# Editing an antibody Fv against a Bauldia acyl carrier protein

The starting design was an antibody Fv that sat across helices and neighbouring loops of an acyl carrier protein from Bauldia.

Target sequence: MDTLGRVQKIIAEQLERPSDDVRPETRLENLGDSLDLIEVVYALEVEFKVDVPLNSKAPGESLDTVQDVARIIDRLVAEREAA

Starting design: VH: QVQLQESGPGLVKPSETLSLTCTVSGGPISSSDDDLGWIRQPPGKGLEWIGSINYSGRTYYNPSLKSRVTISVDTSKNQFSLKMNSMTAADTAVYYCARRSPGAGESFLYFFRVQFDYWGQGTLVTVSS VL: QSALTQPPSVSGAPGQRVAISCTGSSAYGRFFLFVHWYQQLPRTAPKLLIYGDDNRYSGVPDRFSGSQSGTSASLVITGLQPEDEADYFCQSFYVRSSALVFGTGTKVTVL

The predicted pose of the binder on its target:
């Protein structure tokens, strides 16, 4: 399962949503409130063994959709593996 | 311009329940964007967050106080309230209500970037027999 | 007590620069989201100075600035004025307990 598929699965499980609700283009604000979504980020950090830099992102990155989260995770995993 | 005012008793007996209300005026409470909170300060000491209710209506509390605190909102009256059970002398403090300005709706992190920018004047609550 | 530690006091002469640190106990801002700074004049409510680490709130003079490095946050006051004599508190959100946390507070004295 690729990063996007794993991210979708964790989001759906964490927020108790049907898989059909959690699509790459789905906006995070439609899935839960800020407290729900920060718990999702923590769950993703545990799953992928990365630290997500919520206080600062790489230039040009956005954090609006499920796919945006997956792109950030991909970058962080690639950086960890290259070290 | 938004203003907040705390109201409630200034004196509470040990073991009784504190009940405070915060009235918001000069602008509407928008339950979709607001985070409304209670903060206290013992005389001569620092600030302690008690709890808040966020824009989705979810309450969240200081873990050390959670077992005896309830926060609620009445949007029709532009008010929110604090109840704190089992008061002791250690609970003597100035109690503040505070409000976070609505976010722009950009990302969910904006909620955490703007914190309490409107404060009430505070009300002293003394716990004494 | 508080997971955000500040020096109890700092002082400076008018026109000088002072800095106030705000330091998390074990997780260098990793579990604290954004640092905010409040000024509290004697017998008044706190007022917001800096939000989201380094954004100056409306009406706050530009001699106040905030910053964060991975180990701590800092409030800097340049051109210190007599009216800056107050208590200053940092505040953040602690992810592990979903709690707002205030720092221990710093008294700024203008000499």
């Amino acid at each position: 399962m690729d990063t996007l598929g794993r991210v979708q699965k964790i989001i759906a499980e964490q927020l108790e949503r049907p898989s059909d609700d959690v699509r790459p283009e789905t906006r995070l604000e439609n899935l839960g409130d800020s407290l729900d979504l920060i718990e999702v980020v923590y769950a993703l950090e545990v799953e992928f063994k990365v630290d997500v830099p919520l206080n600062s992102k790489a230039p040009g990155e956005s954090l609006d959709t499920v796919q945006d989260v997956a792109r950030i995770i991909d970058r962080l995993v690639a950086e960890r593996e290259a070290a | 311009q938004v203003q907040l005012q705390e109201s409630g008793p200034g004196l509470v007996k040990p073991s009784e329940t504190l009940s405070l209300t915060c009235t918001v005026s000069g602008g509407p409470i928008s339950s979709s964007d607001d985070d409304l909170g209670w903060i206290r300060q013992p005389p001569g000491k620092g600030l302690e967050w008690i709890g808040s209710i966020n824009y989705s209506g979810r309450t969240y509390y200081n873990p050390s106080l959670k077992s005896r605190v309830t926060i609620s909102v009445d949007t029709s009256k532009n008010q929110f309230s604090l109840k704190m059970n089992s008061m002791t002398a250690a609970d003597t403090a100035v109690y503040y209500c505070a409000r976070r300005s609505p976010g722009a709706g950009e990302s969910f992190l904006y909620f955490f970037r703007v914190q309490f920018d409107y404060w009430g004047q505070g009300t002293l609550v003394t716990v004494s027999s | 007590q508080s997971a955000l530690t500040q020096p109890p006091s700092v002082s400076g002469a008018p026109g000088q620069r002072v800095a106030i640190s705000c330091t998390g106990s074990s997780a260098y801002g990793r579990f604290f989201l954004f640092v905010h700074w409040y000024q509290q004049l004697p017998r008044t409510a706190p007022k917001l100075l800096i939000y989201g680490d380094d954004n100056r709130y409306s009406g706050v003079p530009d001699r106040f600035s905030g910053s964060q490095s991975g180990t701590s946050a800092s409030l800097v006051i340049t051109g210190l004025q007599p009216e800056d004599e107050a208590d200053y508190f940092c505040q953040s959100f602690y992810v592990r307990s979903s709690a707002l946390v205030f720092g221990t507070g710093t008294k700024v004295t203008v000499l």

All structures were computed, and every statement about binding rested on a prediction rather than a measurement. Numbering is sequential along each chain; antibody residues are marked VH or VL, and unmarked residues belong to the target.

CDR-H2 met the target's acidic Asp33 and Asp36 with hydrogen bonds and salt bridges. CDR-H3 lay on a hydrophobic surface including Leu28, Leu37, Ile38, Leu54 and Leu63, while VL reached Ile38, Glu45, Asp51 and Leu54. This design was the first baseline, the running best against which each step was compared.

## Step 1

The edits were tryptophan in place of VH Tyr60, which rested on Leu35, and glutamate in place of VL Arg96, which grazed Tyr42. The pair was expected to reduce affinity. No reliable pose emerged, but added negative charge may have suited this acidic target poorly.

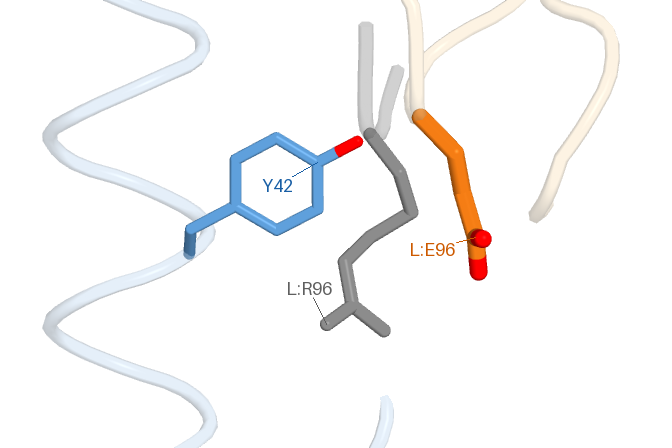
Glutamate in place of VL Arg96 near Tyr42, with the old side chain gray, the new one orange and target residues blue. Here and below, any dashes link polar atoms that lie close in one sampled model; the text counts only contacts that most of the models share.

## Step 2

Leucine went in place of VH Asn54, which hydrogen-bonded to Asp33, and asparagine in place of VH Arg58, which touched Leu35 and formed salt bridges with Asp33 and Asp36. A large reduction in affinity was expected. The variant could not be placed confidently; losing partners for the aspartates was a plausible cause.

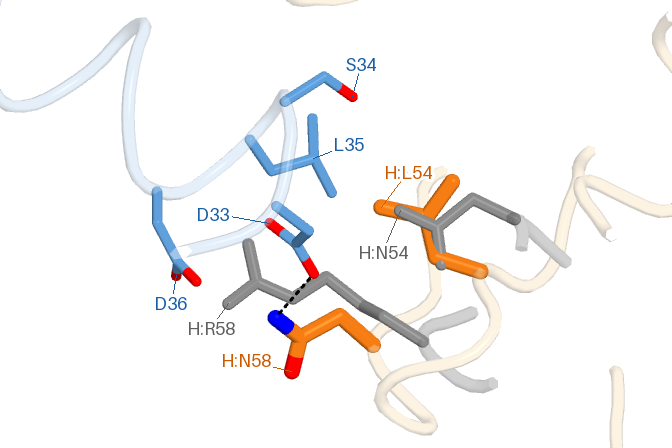
The edits to VH Asn54 and VH Arg58 beside Asp33, Leu35 and Asp36.

## Step 3

This step put arginine in place of VH Leu109, arginine in place of VL Phe31 and isoleucine in place of VL Val95. The leucine had touched Leu54 and Leu63, the valine Ile38, and the phenylalanine nothing consistently. Affinity was expected to stay about the same, and the baseline stood.

In a shifted pose, VH Arg109 hydrogen-bonded to the Pro59 backbone, VL Arg31 paired with Glu45, and VL Ile95 touched Ile38 and Tyr42. Salt bridges from VH Arg58 to Asp33 and VL Arg30 to Asp51 disappeared, perhaps cancelling the gains.

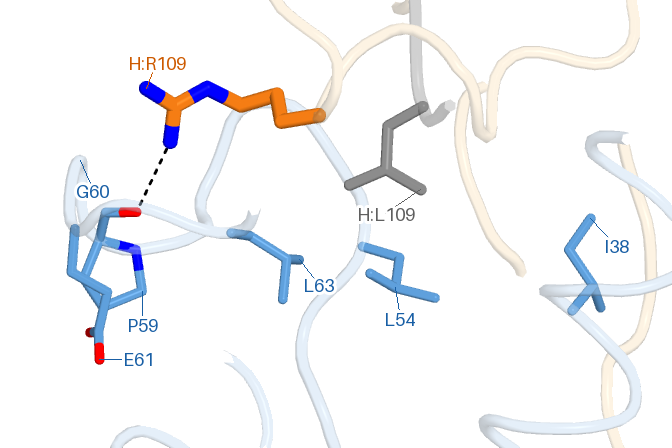
Arginine in place of VH Leu109 near Leu54, Pro59 and Leu63.

## Step 4

Isoleucine was tried in place of VH Leu109, which touched Leu54 and Leu63, with aspartate in place of VH Phe112, which touched Ser34 and Ile38, and serine in place of VL Phe93, which lacked steady contact. Together they were expected to reduce affinity sharply. The pose was uncertain, but a carboxylate beside hydrophobic Ile38 would probably be costly.

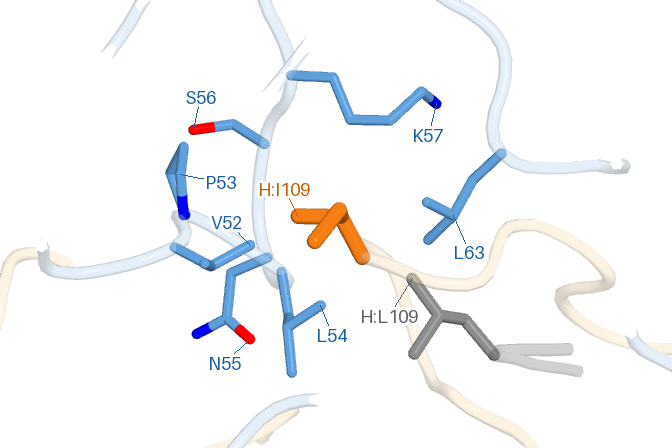
Isoleucine in place of VH Leu109, overlaid on the baseline pose near Leu54 and Leu63.

## Step 5

Tyrosine went in place of VH Phe108, which nestled against Leu28, Leu37 and Leu63, and isoleucine in place of VL Arg96, at the edge of Tyr42. Expected affinity was greatly reduced. No dependable structure resulted, though a hydroxyl may have fitted poorly among the leucines.

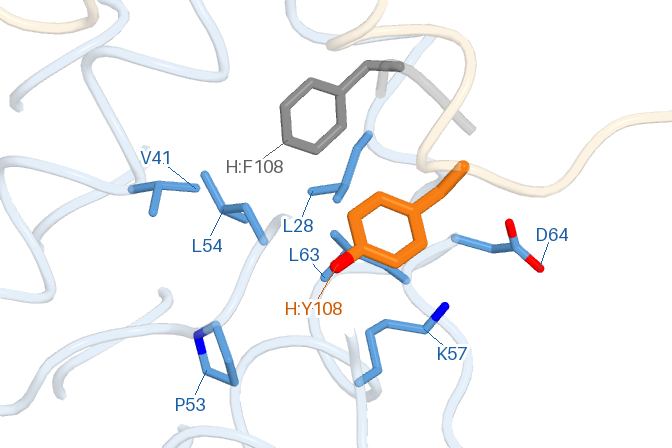
Tyrosine in place of VH Phe108, overlaid on the baseline pose near Leu28 and Leu63.

## Step 6

The edits were glutamine in place of VH Tyr60, serine in place of VH Phe108 and valine in place of VH Phe112. These rings had covered Leu35, the leucine cluster and Ile38, respectively. Their replacement was expected to reduce affinity severely. New contacts were unresolved, but losing so much nonpolar surface probably weakened packing.

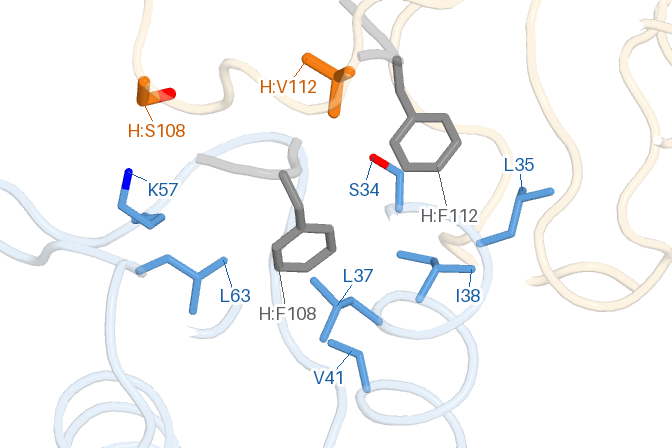
The edits to VH Phe108 and VH Phe112, overlaid on the baseline pose near Leu37 and Ile38.

## Step 7

Lysine in place of VH Arg58, the partner of Asp33 and Asp36, came with tyrosine in place of VH Phe111, on Ser34, and leucine in place of VL Arg96, near Tyr42. The set was expected to reduce affinity. Without a trustworthy pose, the cause remained open.

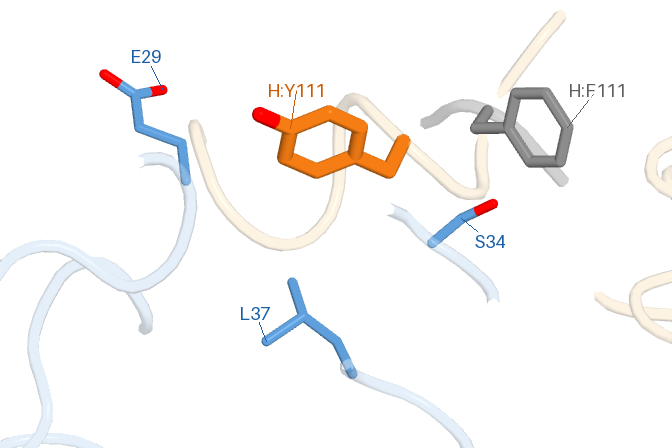
Tyrosine in place of VH Phe111 near Glu29, Ser34 and Leu37.

## Step 8

This step put aspartate in place of VH Asn54, tyrosine in place of VH Gly105 and leucine in place of VH Phe111. The asparagine had bonded to Asp33 and the phenylalanine had touched Ser34; the glycine had no steady partner. A steep reduction in affinity was expected. The pose was unsettled, but the new aspartate may have repelled Asp33.

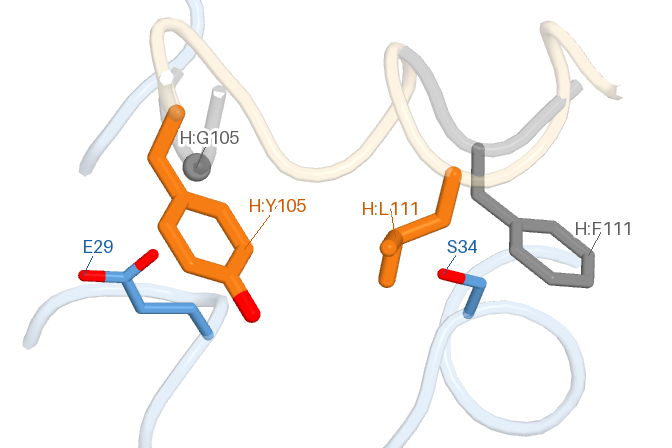
The edits to VH Gly105 and VH Phe111 near Glu29 and Ser34.

## Step 9

Serine went in place of VH Phe108, leucine in place of VH Phe112 and phenylalanine in place of VL Leu33. The old residues had met the leucine cluster, Ile38 and Leu54, respectively. These edits were expected to reduce affinity. No clear pose was found, and an extra VL ring apparently could not make up for those removed from VH.

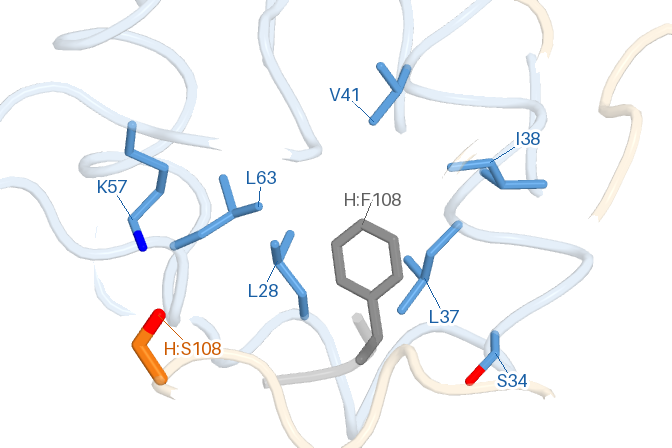
Serine in place of VH Phe108, overlaid on the baseline pose near Leu28, Leu37 and Leu63.

## Step 10

The edits were phenylalanine in place of VH Tyr55, histidine in place of VH Ser56 and valine in place of the unengaged VH Gly105. The tyrosine had hydrogen-bonded to the Ser34 backbone, and the serine to Asp33. Reduced affinity was expected. Losing the hydroxyls may have mattered, although no reliable model confirmed this.

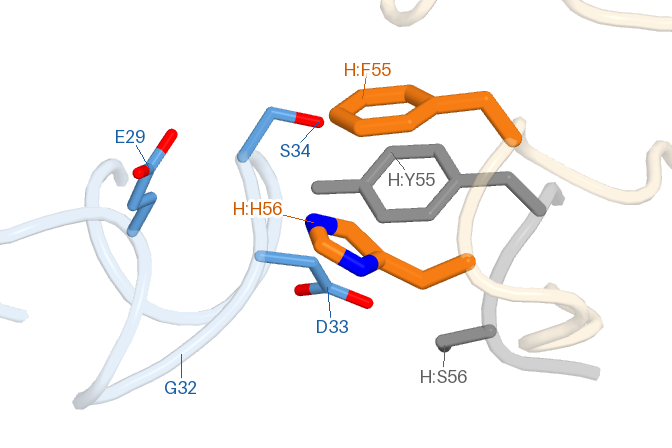
The edits to VH Tyr55 and VH Ser56 near Asp33 and Ser34.

## Step 11

Tyrosine in place of VH Phe108, on the leucine cluster, accompanied asparagine in place of VL Asp53, which lacked steady contact, and leucine in place of VL Val95, on Ile38. The combination was expected to reduce affinity. Its geometry was uncertain, but the result again suggested that a hydroxyl suited the leucines poorly.

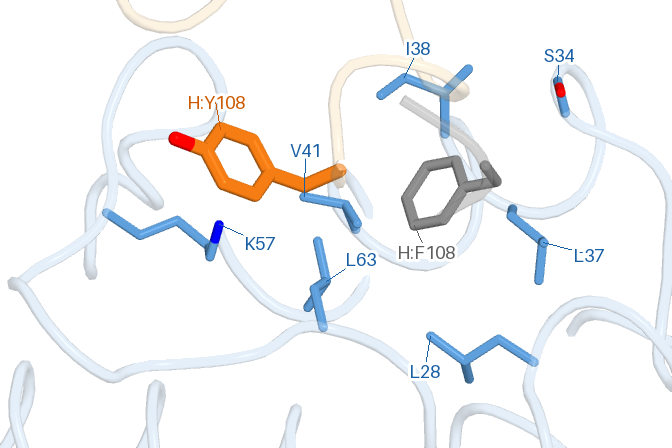
Tyrosine in place of VH Phe108, overlaid on the baseline pose near Leu28, Leu37 and Leu63.

## Step 12

Leucine went in place of VH Tyr55, which engaged Asp33 and Ser34, and histidine in place of VH Phe111, also on Ser34. This was expected to reduce affinity markedly. The new contacts were unknown, though leucine's inability to keep the tyrosine's hydrogen bond may have contributed.

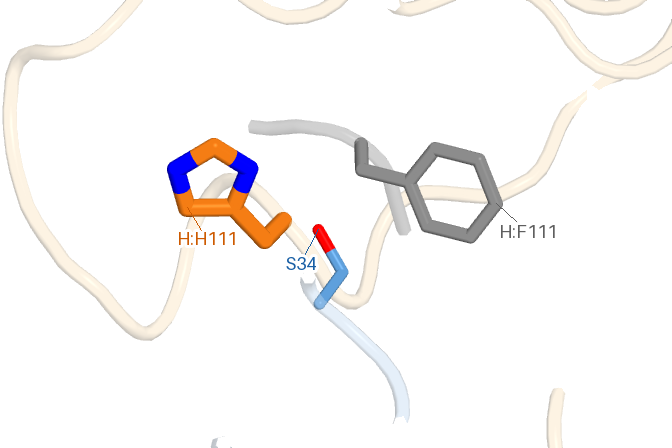
Histidine in place of VH Phe111, overlaid on the baseline pose beside Ser34.

## Step 13

This step put arginine in place of VH Leu109, on Leu54 and Leu63, alanine in place of VH Phe111, on Ser34, and isoleucine in place of VL Val95, on Ile38. The edits were expected to enhance affinity, and all entered the baseline.

VH Arg109 only brushed Leu54, Ser56, Glu61 and Leu63, and VH Ala111 grazed Ser34. VL Ile95 held Ile38 and hydrogen-bonded through its backbone to Tyr42. Elsewhere, VL Asp54 gained a salt bridge to Lys57, and VL Phe93 reached Ile38. Step 3 had shared VH Arg109 and VL Ile95, so the difference presumably lay in the small alanine, in keeping VL Phe31, or in both.

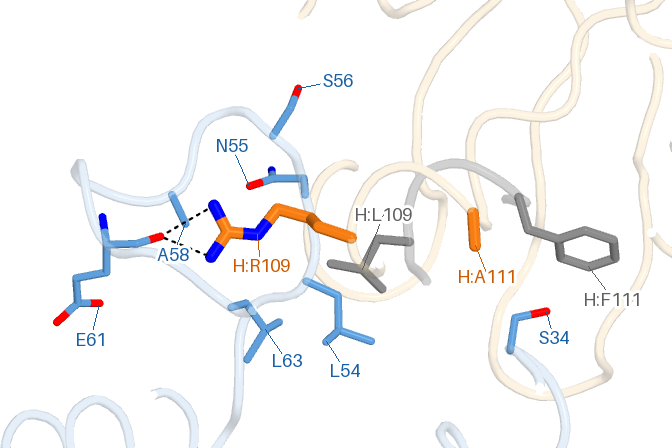
The edits to VH Leu109 and VH Phe111 near Ser34, Leu54, Glu61 and Leu63.

## Step 14

Histidine went in place of VH Tyr55, valine in place of VL Arg30 and leucine in place of VL Phe34. The tyrosine had engaged Asp33 and Ser34, the arginine Asp51, and the phenylalanine Ser56. Against the new baseline, greatly reduced affinity was expected. No firm pose emerged; removing the salt bridge to Asp51 was one likely cost.

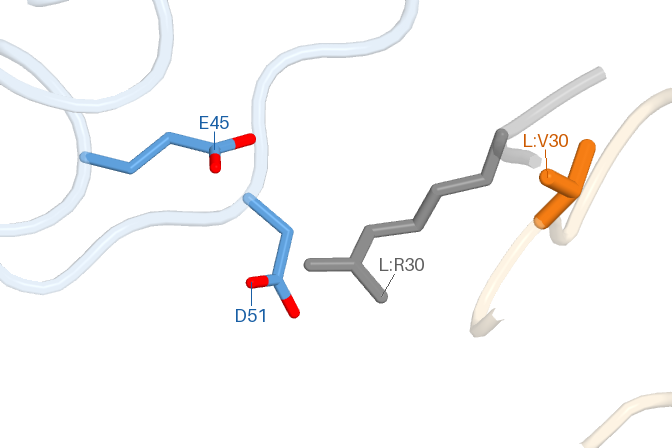
Valine in place of VL Arg30, overlaid on the baseline pose near Glu45 and Asp51.

## Step 15

The edits were phenylalanine in place of VH Tyr55, on Asp33 and Ser34, serine in place of VH Arg109, loosely against Glu61 and nearby residues, and leucine in place of VL Phe34, on Ser56. They were expected to reduce affinity substantially.

The pose moved, leaving neither new VH residue in steady contact, while VL Leu34 touched Leu54 and Asn55. Asp33 lost its hydrogen bond from VH Ser56 and lay close to VH Asp35, probably an unfavourable meeting of like charges.

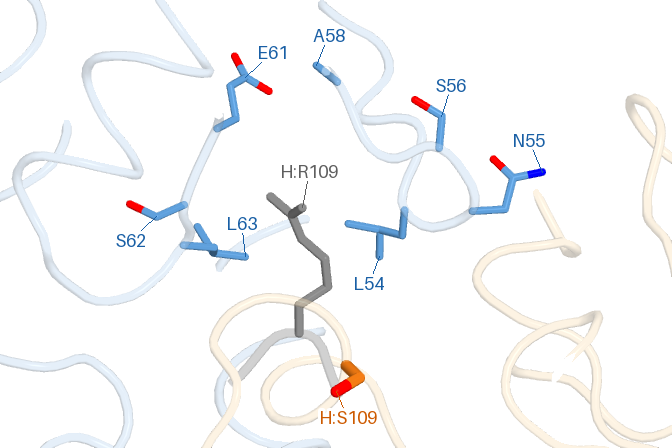
Serine in place of VH Arg109 near Leu54, Glu61 and Leu63.

## Step 16

Alanine in place of VH Phe108, on the leucine cluster, came with methionine in place of VL Leu33, on Leu54, and tyrosine in place of VL Ile95, on Ile38 and Tyr42. The expected reduction in affinity was large. Contacts could not be assigned, but alanine was probably too small to cover the leucines.

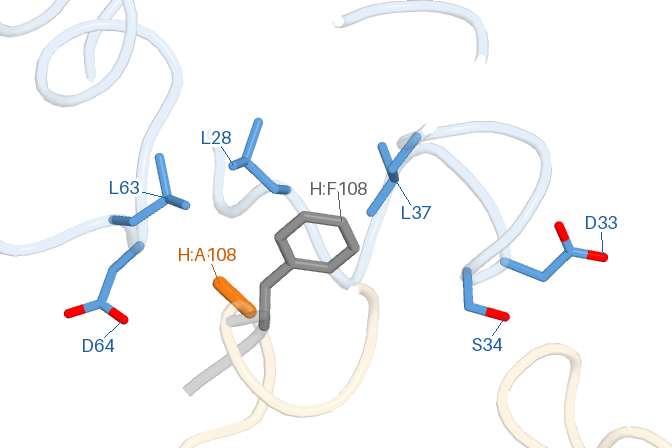
Alanine in place of VH Phe108 near Leu28, Leu37 and Leu63.

## Step 17

This step put histidine in place of VH Tyr60, on Leu35, asparagine in place of the unengaged VL Tyr28, and proline in place of VL Gly29, which skimmed Pro53, Leu54 and Asn55. Enhanced affinity was expected, and all three edits were carried forward.

In a shifted pose, VH His60 hydrogen-bonded to Asp33 and lay against Leu35 and Asp36. VH Phe108 reached Glu29, VH Phe112 reached Leu37, and the VH Ala111 backbone bonded to Ser34, while VH Tyr55 and VH Ser56 lost their hydrogen bonds. A compact polar ring plausibly suited the aspartates. Neither new VL residue made steady contact, though they may have helped by reshaping their loop.

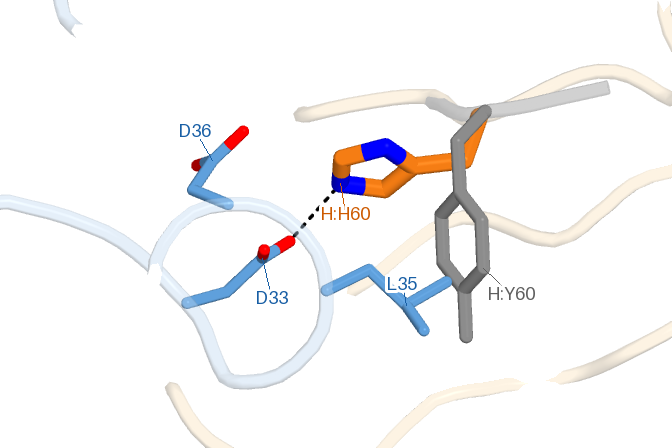
Histidine in place of VH Tyr60 near Asp33, Leu35 and Asp36, with the old binder overlaid on the new pose.

## Step 18

Lysine went in place of VH Arg58, now salt-bridged to Asp36 alone, and isoleucine in place of VL Phe93, on Ile38. The pair was expected to enhance affinity and was kept.

Both new residues preserved those contacts. VL Phe32 left Ile38, Val41 and Glu45 for Asp51 and Asn55, and VL Arg96 settled against Tyr42. Contacts at the edited positions did not explain the gain. Lysine had fared differently in step 7, with other companion edits and another baseline.

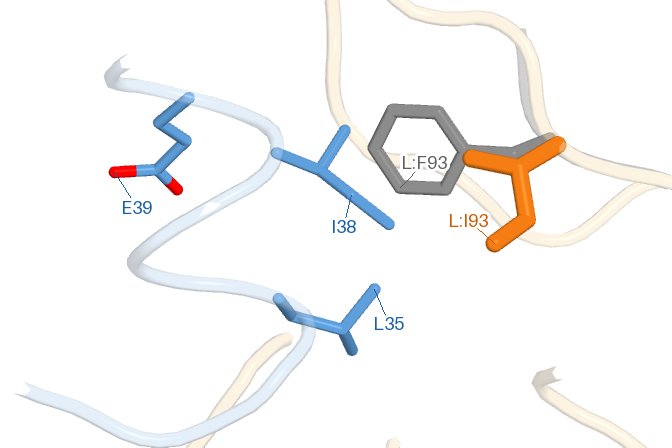
Isoleucine in place of VL Phe93 near Leu35, Ile38 and Glu39.

## The final design and what the target favoured

Step 18 gave the best design, with greatly enhanced expected affinity over the start and a moderately confident interface. It carried VH Lys58, VH His60, VH Arg109, VH Ala111, VL Asn28, VL Pro29, VL Ile93 and VL Ile95.

Final design: VH: QVQLQESGPGLVKPSETLSLTCTVSGGPISSSDDDLGWIRQPPGKGLEWIGSINYSGKTHYNPSLKSRVTISVDTSKNQFSLKMNSMTAADTAVYYCARRSPGAGESFRYAFRVQFDYWGQGTLVTVSS VL: QSALTQPPSVSGAPGQRVAISCTGSSANPRFFLFVHWYQQLPRTAPKLLIYGDDNRYSGVPDRFSGSQSGTSASLVITGLQPEDEADYFCQSIYIRSSALVFGTGTKVTVL

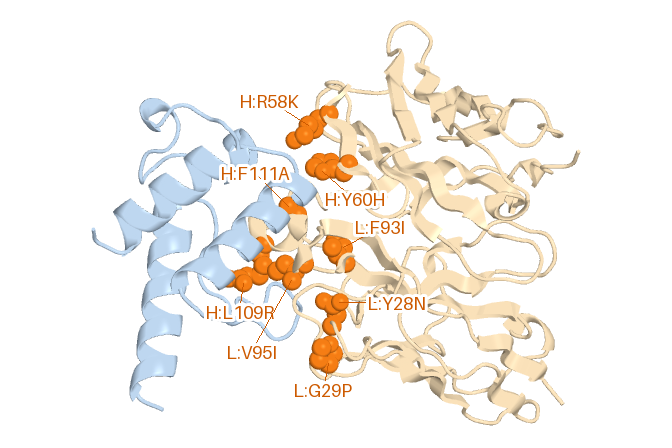
The final complex, with the target pale blue, the binder pale orange and side chains differing from the start as orange spheres.

The predictions favoured a hydrophobic centre with polar edges, although no edit was tested alone. At the centre, VH Phe108 and VH Phe112 together covered Leu28, Leu37, Ile38, Val41, Leu54 and Leu63, supported by the aliphatic VL Leu33, VL Ile93 and VL Ile95. At the edges, they favoured hydrogen-bond donors for Asp33 (VH Asn54 and VH His60) and positive charges for Asp36 (VH Lys58) and Asp51 (VL Arg30). The long VH Arg109 bonded to the Pro59 and Glu61 backbones, while the small VH Ala111 sufficed beside Ser34.

The predictions disfavoured combinations that shrank the central phenylalanines or made them polar, stripped the aspartates of their partners, or brought negative charge close to Asp33.